Designing a nanobody against a Streptomyces hemerythrin domain-containing protein

The target is a hemerythrin domain-containing protein from an unclassified Streptomyces, or possibly one domain of it: MAHTMFQREFGLMPALVRGVDPGDQERRRTVAEHIEIVTAPFLKHLHAGDTYLMPKLLQRARPQQHEMIRTAAGHLTQMETVTSDLLAVLGEWRLNGTSGHRLADFLDDLVARVKVHADLMEEHLIPLFDEHITTTEWVEMIGTEAAGMPTRIMPVSFGMMMYEADPALIDGMFAGMPADVRLVLKEVASKAFAAHSTTVHGTAAPPRARAGDQGARRAE

Starting nanobody: QVQLVESGGGLVQPGGSLRLSCAASGFISLILTVGWYRQAPGKQRELVARFTLPIFEYYADSVKGRFTISGDNAKNTVYLQMNSLKPEDTAVYYCNAQAVSPDDPDRVYDYWGQGTQVTVSS

Here is the predicted structure of the unmutated complex.
Amino acid sequence: MAHTMFQREFGLMPALVRGVDPGDQERRRTVAEHIEIVTAPFLKHLHAGDTYLMPKLLQRARPQQHEMIRTAAGHLTQMETVTSDLLAVLGEWRLNGTSGHRLADFLDDLVARVKVHADLMEEHLIPLFDEHITTTEWVEMIGTEAAGMPTRIMPVSFGMMMYEADPALIDGMFAGMPADVRLVLKEVASKAFAAHSTTVHGTAAPPRARAGDQGARRAE
Amino acid sequence: QVQLVESGGGLVQPGGSLRLSCAASGFISLILTVGWYRQAPGKQRELVARFTLPIFEYYADSVKGRFTISGDNAKNTVYLQMNSLKPEDTAVYYCNAQAVSPDDPDRVYDYWGQGTQVTVSS
Repeated sequence: MAHTMFQREFGLMPALVRGVDPGDQERRRTVAEHIEIVTAPFLKHLHAGDTYLMPKLLQRARPQQHEMIRTAAGHLTQMETVTSDLLAVLGEWRLNGTSGHRLADFLDDLVARVKVHADLMEEHLIPLFDEHITTTEWVEMIGTEAAGMPTRIMPVSFGMMMYEADPALIDGMFAGMPADVRLVLKEVASKAFAAHSTTVHGTAAPPRARAGDQGARRAE
Repeated sequence: QVQLVESGGGLVQPGGSLRLSCAASGFISLILTVGWYRQAPGKQRELVARFTLPIFEYYADSVKGRFTISGDNAKNTVYLQMNSLKPEDTAVYYCNAQAVSPDDPDRVYDYWGQGTQVTVSS
């Protein structure tokens, strides 16, 4: 769920950056802010995976699965490094408009890394997480991520995540929340995402990361 | 407009218990975070306990295991159950909520109650 959201948003970013006209400070600021909104939760997600989940998985999984888990953990470490370097370049671009080409190149590299990692997760790691990571541990990890999130970006962040997600999965994750609260959350999140996406991408319905690709892949 | 009203403060002996209530009133909003801060005379206001959507609870180390945050969604009320109270818990306790309206989802509003005094004294 979160990986699909990151794949979509990061995948759209290189073109966003390359499309900013020289001298258009307002557009540069809008695009830079969008990248920061996606990247901050992404770094927290990577860090939580690397420091909380992967060690638990290594401790609990069978030895023949360890090499694959270490490969996935290596992806997280590498993506943390690339993302940190990207944020430095983003700061330069936001401040003075320089290094936009470098920023777009970092984003291209990150997009490729996210795809490789997501494919490994979907093909091999999800069953291991389902088997070895408890609901309580998932809640603890997500709570740690949420504790560092500025509340002002929470509506858009929920909207970005829910835009890609299976509605049944969303309902399951929030089943403990009162139904009236869930309904208001869905309305707030949907409106926040639609407005933000229209400003950033020119549409409330940007291309989805996987819906069309999954159908095409099964035809093979 | 959301208004927060605290109640339940008072004077209690060490080891005693109090339950603070914070009732929200006004137009329908989505509460993103709600919690309790406290401020003792001459000290900075500090976060005591906070609930963050959808299910996350935070407690300051000084109150863990003694204080519990909970809610009643039907009454738009949040509670702070304070057990095993100590003289160092003496402070004015403030309710805080951060909320967003479906009509303006880009804007998060920050609401504070007026505070309720808790005094723990022999």

Nothing here is measured in a lab: structures are predicted, and each effect is judged from the computed interface.

1. Problem: With the starting nanobody as the template, is combining p.Ile55Met, p.Phe56His and p.Val100Trp an upgrade? Solution: No, a large predicted downgrade. In the template's CDR2, Ile55 grazes target Val139 and Phe56 covers target Val139, Ile142 and Gly143; CDR3's Val100 meets target Val188. The variant cannot be placed reliably. Polar histidine or bulky tryptophan may suit these nonpolar surfaces poorly.

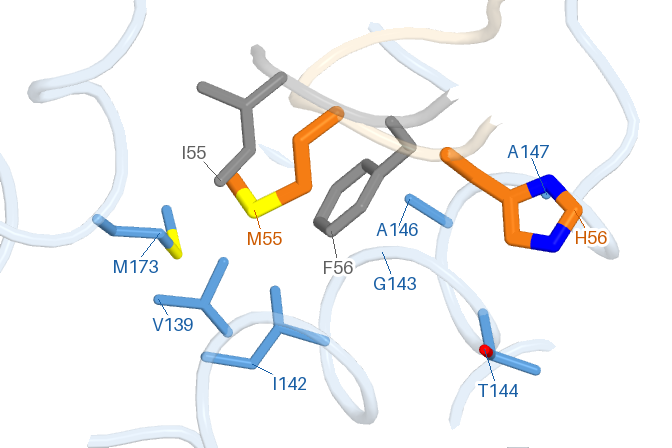
Substitutions p.Phe56His and p.Ile55Met (old side chains gray, new orange) with target Val139, Ile142 and Gly143 (blue). Dashes in these pictures mark polar contacts in a single prediction; the text counts only contacts that most of the models share.

2. Problem: Are p.Ser101Arg and p.Asp103Ala harmful or helpful to the complex? Solution: Very harmful, in the prediction. In the template's CDR3, Ser101 brushes target Val188 and Asp103 has no lasting partner. The variant's position is uncertain, but adding positive charge and removing negative charge near target Lys191 could cause repulsion.

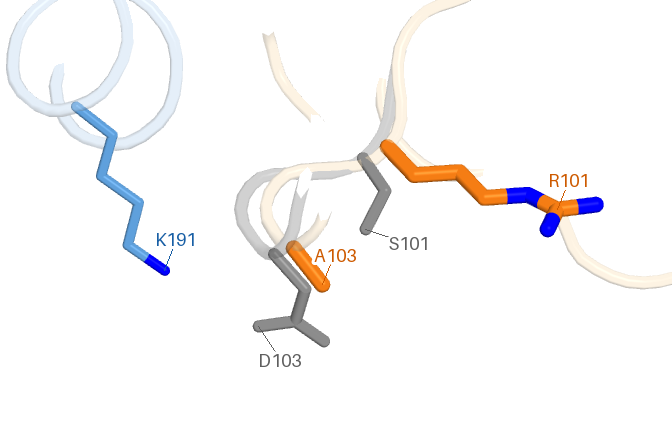
Substitutions p.Ser101Arg and p.Asp103Ala with target Lys191.

3. Problem: Should we expect p.Ile55Leu and p.Val100Ile to leave binding intact, or change it? Solution: Change it, for the worse, as modelled. Both preserve hydrophobicity, where the template faces target Val139 and Val188, yet no dependable arrangement emerges. Side-chain shape may matter at either site.

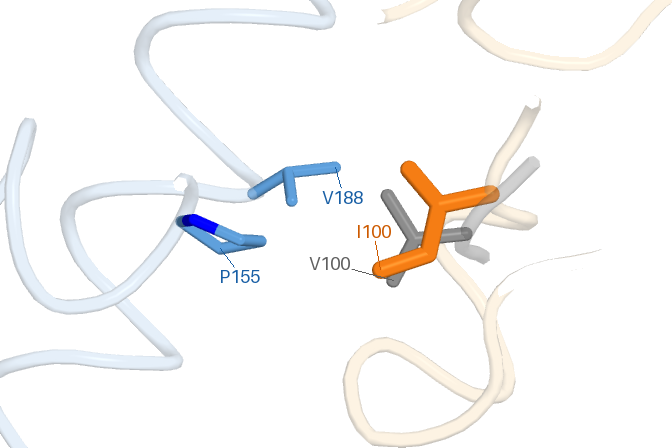
Substitution p.Val100Ile with target Pro155 and Val188.

4. Problem: What happens to binding with p.Ile55Asn, p.Val100Ser and p.Pro102Lys? Solution: Predicted binding gets much weaker. Three nonpolar residues turn polar, including Pro102, which rests against target Val184, Glu187 and Val188. Lost hydrophobic contact is a plausible cause, though the new contacts cannot be established.

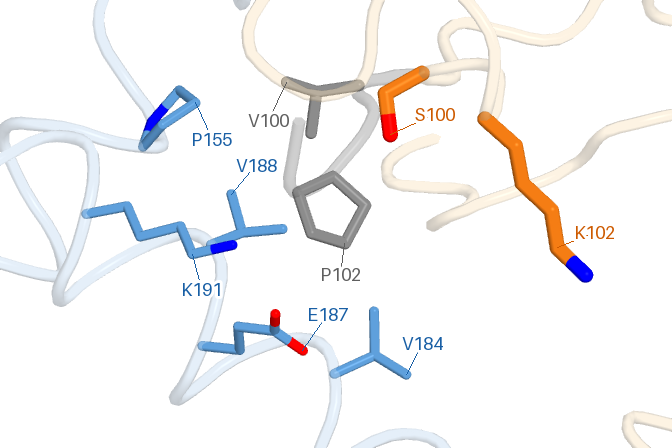
Substitutions p.Pro102Lys and p.Val100Ser, overlaid on the template's pose, with target Val184, Glu187 and Val188.

5. Problem: Is p.Leu32Val with p.Ser101Val an upgrade? Solution: No, a steep computed downgrade. CDR1's Leu32 reaches target Met154, and valine may fall short; a branched residue at binder position 101 could also strain CDR3. Without a trustworthy placement, both remain guesses.

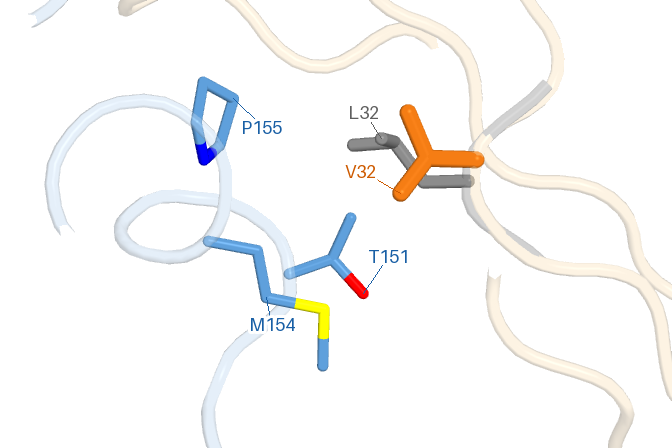
Substitution p.Leu32Val with target Thr151, Met154 and Pro155.

6. Problem: Is p.Pro105Ala harmful or helpful? Solution: Neither; it is predicted to be roughly neutral, and the template stays. CDR3's proline touches target Lys191 and Ala192, whereas alanine touches target Val188 and Lys191. The ring seems dispensable here.

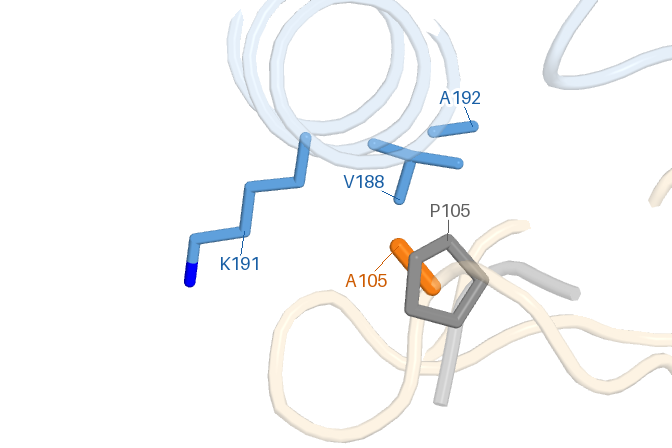
Substitution p.Pro105Ala with target Val188, Lys191 and Ala192.

7. Problem: Should p.Pro54His and p.Phe56Ile leave binding intact, or change it? Solution: Leave it about intact, as computed; neither is kept. Binder position 54 trades target Phe174 for Val181, while Ile56 retains target Ile142 and Gly143 but loses Val139. New contacts, including binder Leu53 with target Leu185, may compensate.

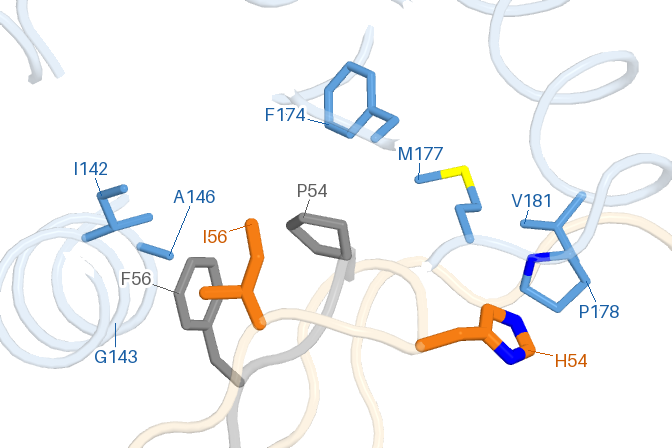
Substitutions p.Phe56Ile and p.Pro54His with target Ile142, Gly143, Phe174 and Val181.

8. Problem: What happens if we go with p.Thr52Tyr, p.Phe56Leu and p.Pro105Met? Solution: Modelled binding weakens sharply. CDR2's Thr52 only skims target Met154, but there may be no room for tyrosine. Binder positions 56 and 105 have tolerated other changes, which casts suspicion on Tyr52, though no reliable structure confirms it.

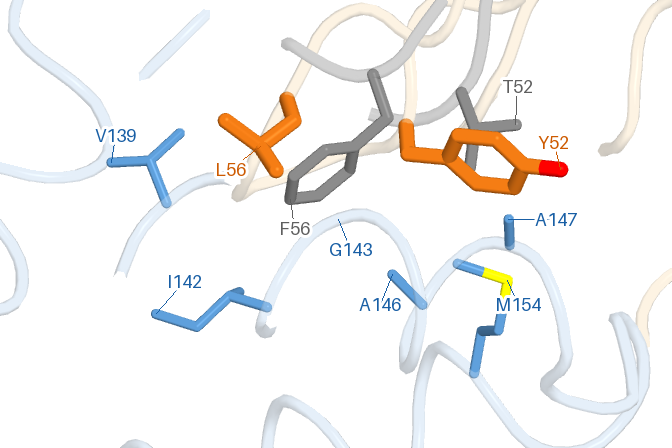
Substitutions p.Phe56Leu and p.Thr52Tyr with target Ile142, Ala146 and Met154.

9. Problem: Is p.Val108Ser an upgrade? Solution: No, more of a predicted sidegrade, so the template stands. Serine keeps target Arg152 but loses Thr151, while binder Thr33 gains target Met154. This CDR3 position appears not to require a hydrophobic side chain.

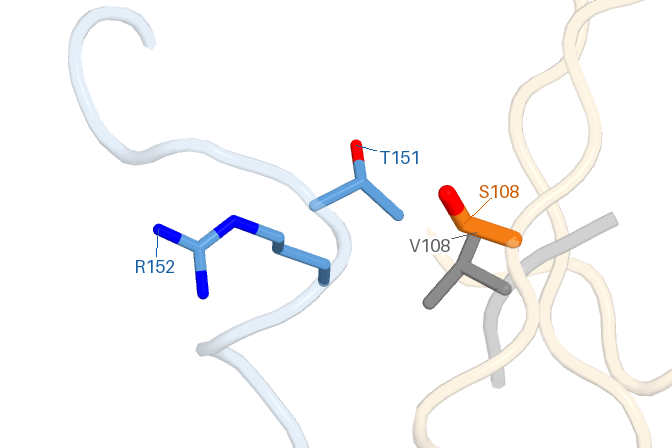
Substitution p.Val108Ser with target Thr151 and Arg152.

10. Problem: Are p.Thr52Val and p.Phe56Trp harmful or helpful? Solution: Helpful, by prediction, and this variant becomes the template. Val52 replaces a hydroxyl with a methyl and settles against target Ala146 and Met154. Trp56 keeps target Ile142 and exchanges Val139 and Gly143 for Phe158 and Phe174. Better burial among nonpolar and aromatic residues probably helps, though the credit cannot be divided.

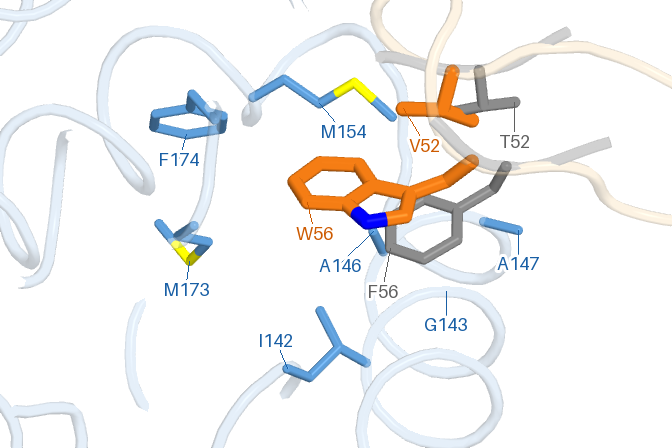
Substitutions p.Phe56Trp and p.Thr52Val with target Ile142, Ala146, Met154 and Phe174.

11. Problem: Should we expect p.Gln98Glu to preserve binding, or change it? Solution: Roughly preserve it, as modelled; the template keeps glutamine. Both CDR3 side chains touch and hydrogen-bond to target Thr151, presumably because they are similar in shape and either can accept a bond from its hydroxyl.

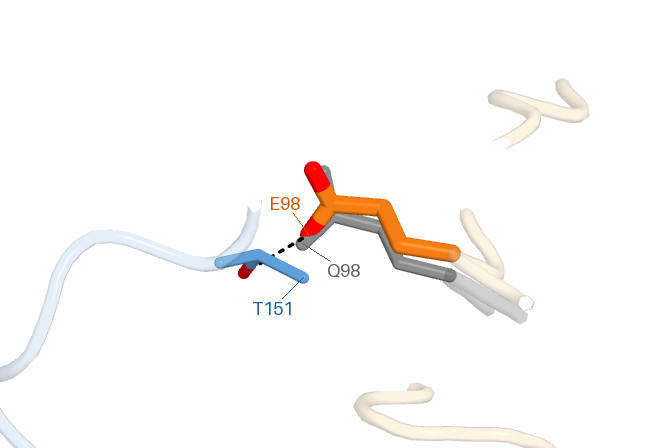
Substitution p.Gln98Glu with target Thr151.

12. Problem: What happens with p.Arg50Met, p.Trp56Ser and p.Val100Tyr? Solution: Predicted binding gets far weaker. CDR2's Arg50 hydrogen-bonds to target Thr151 and the backbone of target Ala147 and Met149. Methionine cannot replace those bonds, and serine lacks tryptophan's broad surface. Perhaps for these reasons the nanobody docks differently, with Met50, Ser56 and Tyr100 meeting target Val181, Val188 and Met173, respectively.

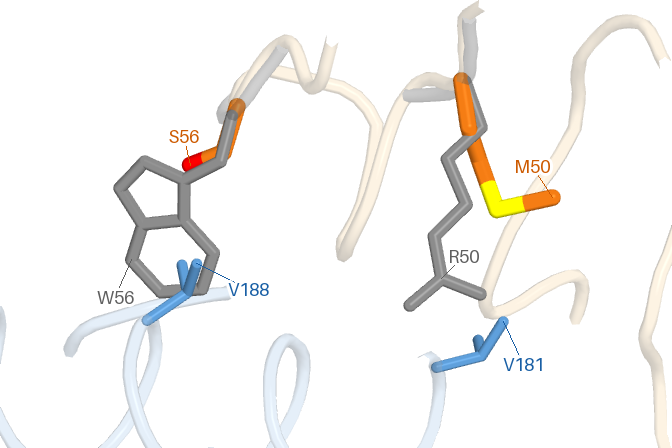
Substitutions p.Arg50Met and p.Trp56Ser, with the template overlaid on the variant's pose, beside target Val181 and Val188.

13. Problem: Is p.Pro102Val an upgrade? Solution: Yes, a predicted upgrade, and it enters the template. Valine retains target Glu187 and Val188 and lies against target Lys191, to which proline made a backbone hydrogen bond. A branched side chain, or a less constrained loop, may fit this helix better.

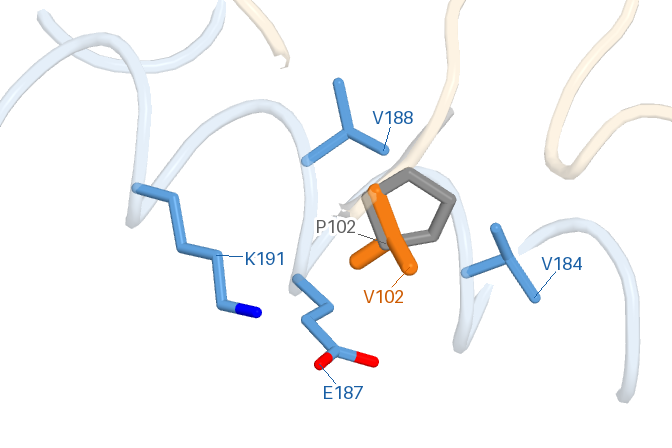
Substitution p.Pro102Val with target Glu187, Val188 and Lys191.

14. Problem: Are p.Ile55Ala, p.Glu57Lys and p.Gln98Glu harmful or helpful? Solution: Harmful, as computed. The template's Ile55 now contacts target Phe174, Gly176 and Met177, all lost with alanine. Lys57 gives up a faint contact with target Ala147, while Glu98 still bonds to target Thr151. Since p.Gln98Glu alone is about neutral, shortening Ile55 seems the likeliest cause, although the charge reversal may contribute.

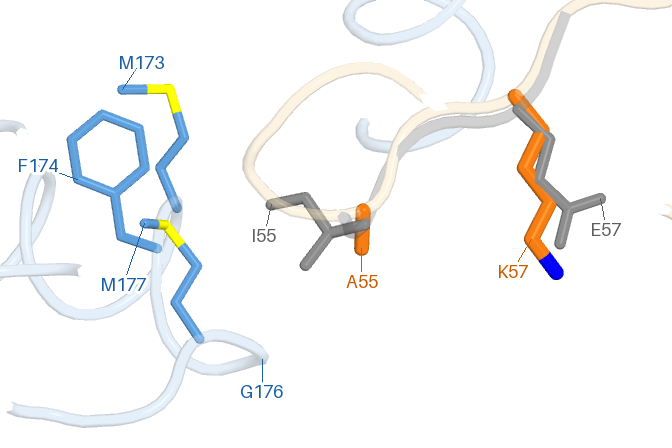
Substitutions p.Ile55Ala and p.Glu57Lys with target Phe174, Gly176 and Met177.

15. Problem: Should p.Leu30Phe, p.Thr33Val and p.Pro54Gly leave binding intact, or change it? Solution: Change it, for the better, in the prediction; all three join the template. In CDR1, Phe30 adds target Val181 and Val184 to Leu185 and Val188, and Val33 adds target Thr151 to Met154. Binder position 54 has no steady partner before or after. Target Lys191 leaves binder Val102 and forms a salt bridge with binder Asp103. Wider hydrophobic coverage may explain the gain, but no substitution is isolated.

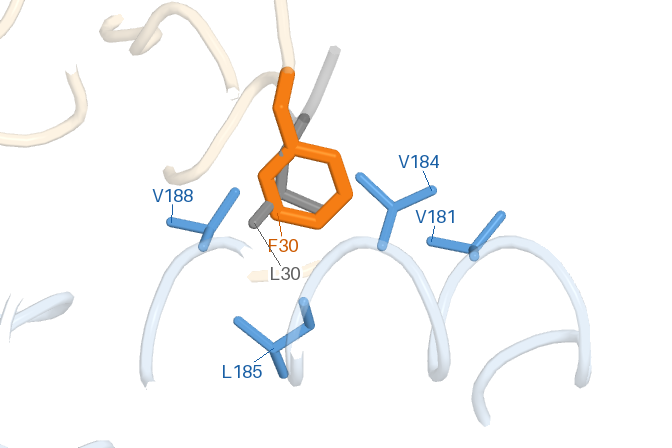
Substitution p.Leu30Phe with target Val181, Val184, Leu185 and Val188.

16. Problem: What happens if we choose p.Leu53Thr, p.Ile55Leu and p.Val100Asn? Solution: Expected binding drops steeply. The template's Leu53 nestles among target Phe158, Met177 and Leu185, and its Val100 meets target Val188. Polar replacements probably suit those greasy surfaces badly, though the variant's placement is too uncertain to tell.

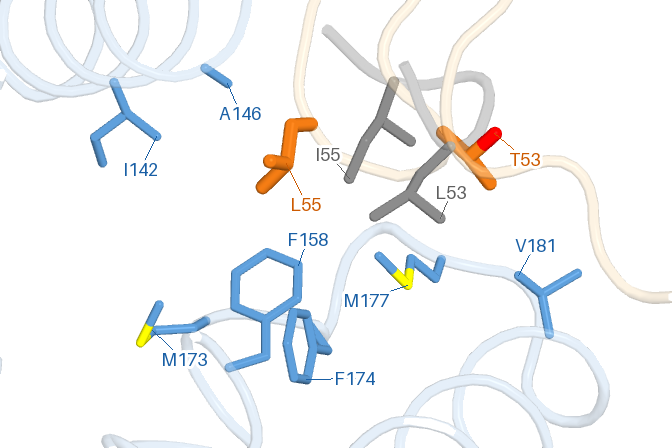
Substitutions p.Ile55Leu and p.Leu53Thr with target Phe158, Phe174 and Met177.

17. Problem: Is combining p.Leu53Trp, p.Val102Met and p.Pro105Phe an upgrade? Solution: No, a large modelled downgrade. Trp53 adds target Phe174 and Phe105 trades target Ala192 for Val188, but Met102 loses its hold on the target. Binder Phe30 loses target Val181, binder Val100 loses target Val188, and the salt bridge disappears. The added bulk may pry neighbouring contacts apart.

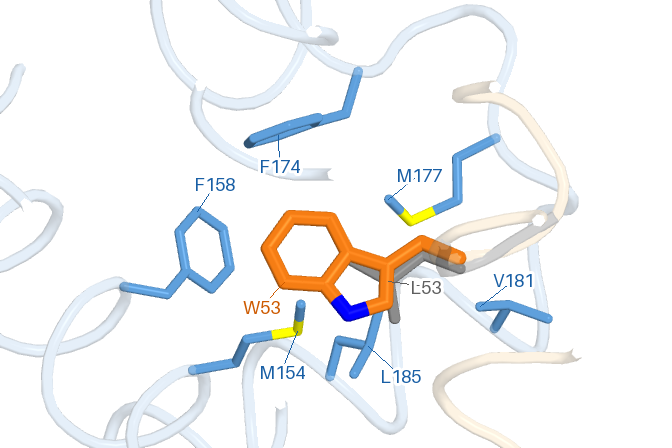
Substitution p.Leu53Trp with target Phe158, Phe174, Met177 and Leu185.

The best design is variant 15, predicted to bind far better than the start. It carries p.Leu30Phe, p.Thr33Val, p.Thr52Val, p.Pro54Gly, p.Phe56Trp and p.Pro102Val.

Final nanobody: QVQLVESGGGLVQPGGSLRLSCAASGFISFILVVGWYRQAPGKQRELVARFVLGIWEYYADSVKGRFTISGDNAKNTVYLQMNSLKPEDTAVYYCNAQAVSVDDPDRVYDYWGQGTQVTVSS

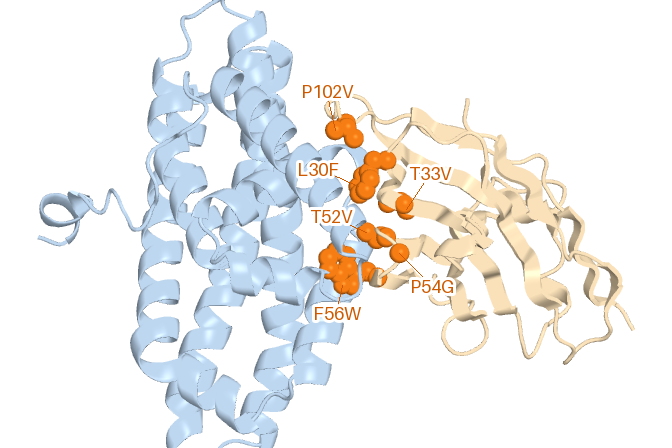
The final complex, with the target pale blue, the binder pale orange and side chains that differ from the start as orange spheres.

The predictions favor a closely fitted hydrophobic surface. In CDR2, that means aliphatic Val52, Leu53 and Ile55 and aromatic Trp56 against target Met154, Phe158, Phe174 and Met177. In CDR1, aromatic Phe30 covers the target helix from Val181 to Val188, while aliphatic Leu32 and Val33 meet target Thr151. In CDR3, compact Val100 and Val102 face target Val188; Val102 is the only gain shown on its own. Polar contacts complete the site: binder Arg50 and Gln98 hydrogen-bond to target Thr151, and binder Asp103 pairs with target Lys191.

The models tolerate binder Glu98, Ala105 or Ser108. They disfavor variants that make the central hydrophobic positions polar, shorten binder Ile55 or add bulk at binder positions 53, 102 and 105 together. Every variant altering binder Leu53, Ile55, Val100 or Ser101 fares worse, though always alongside other substitutions, so keeping them is the cautious choice.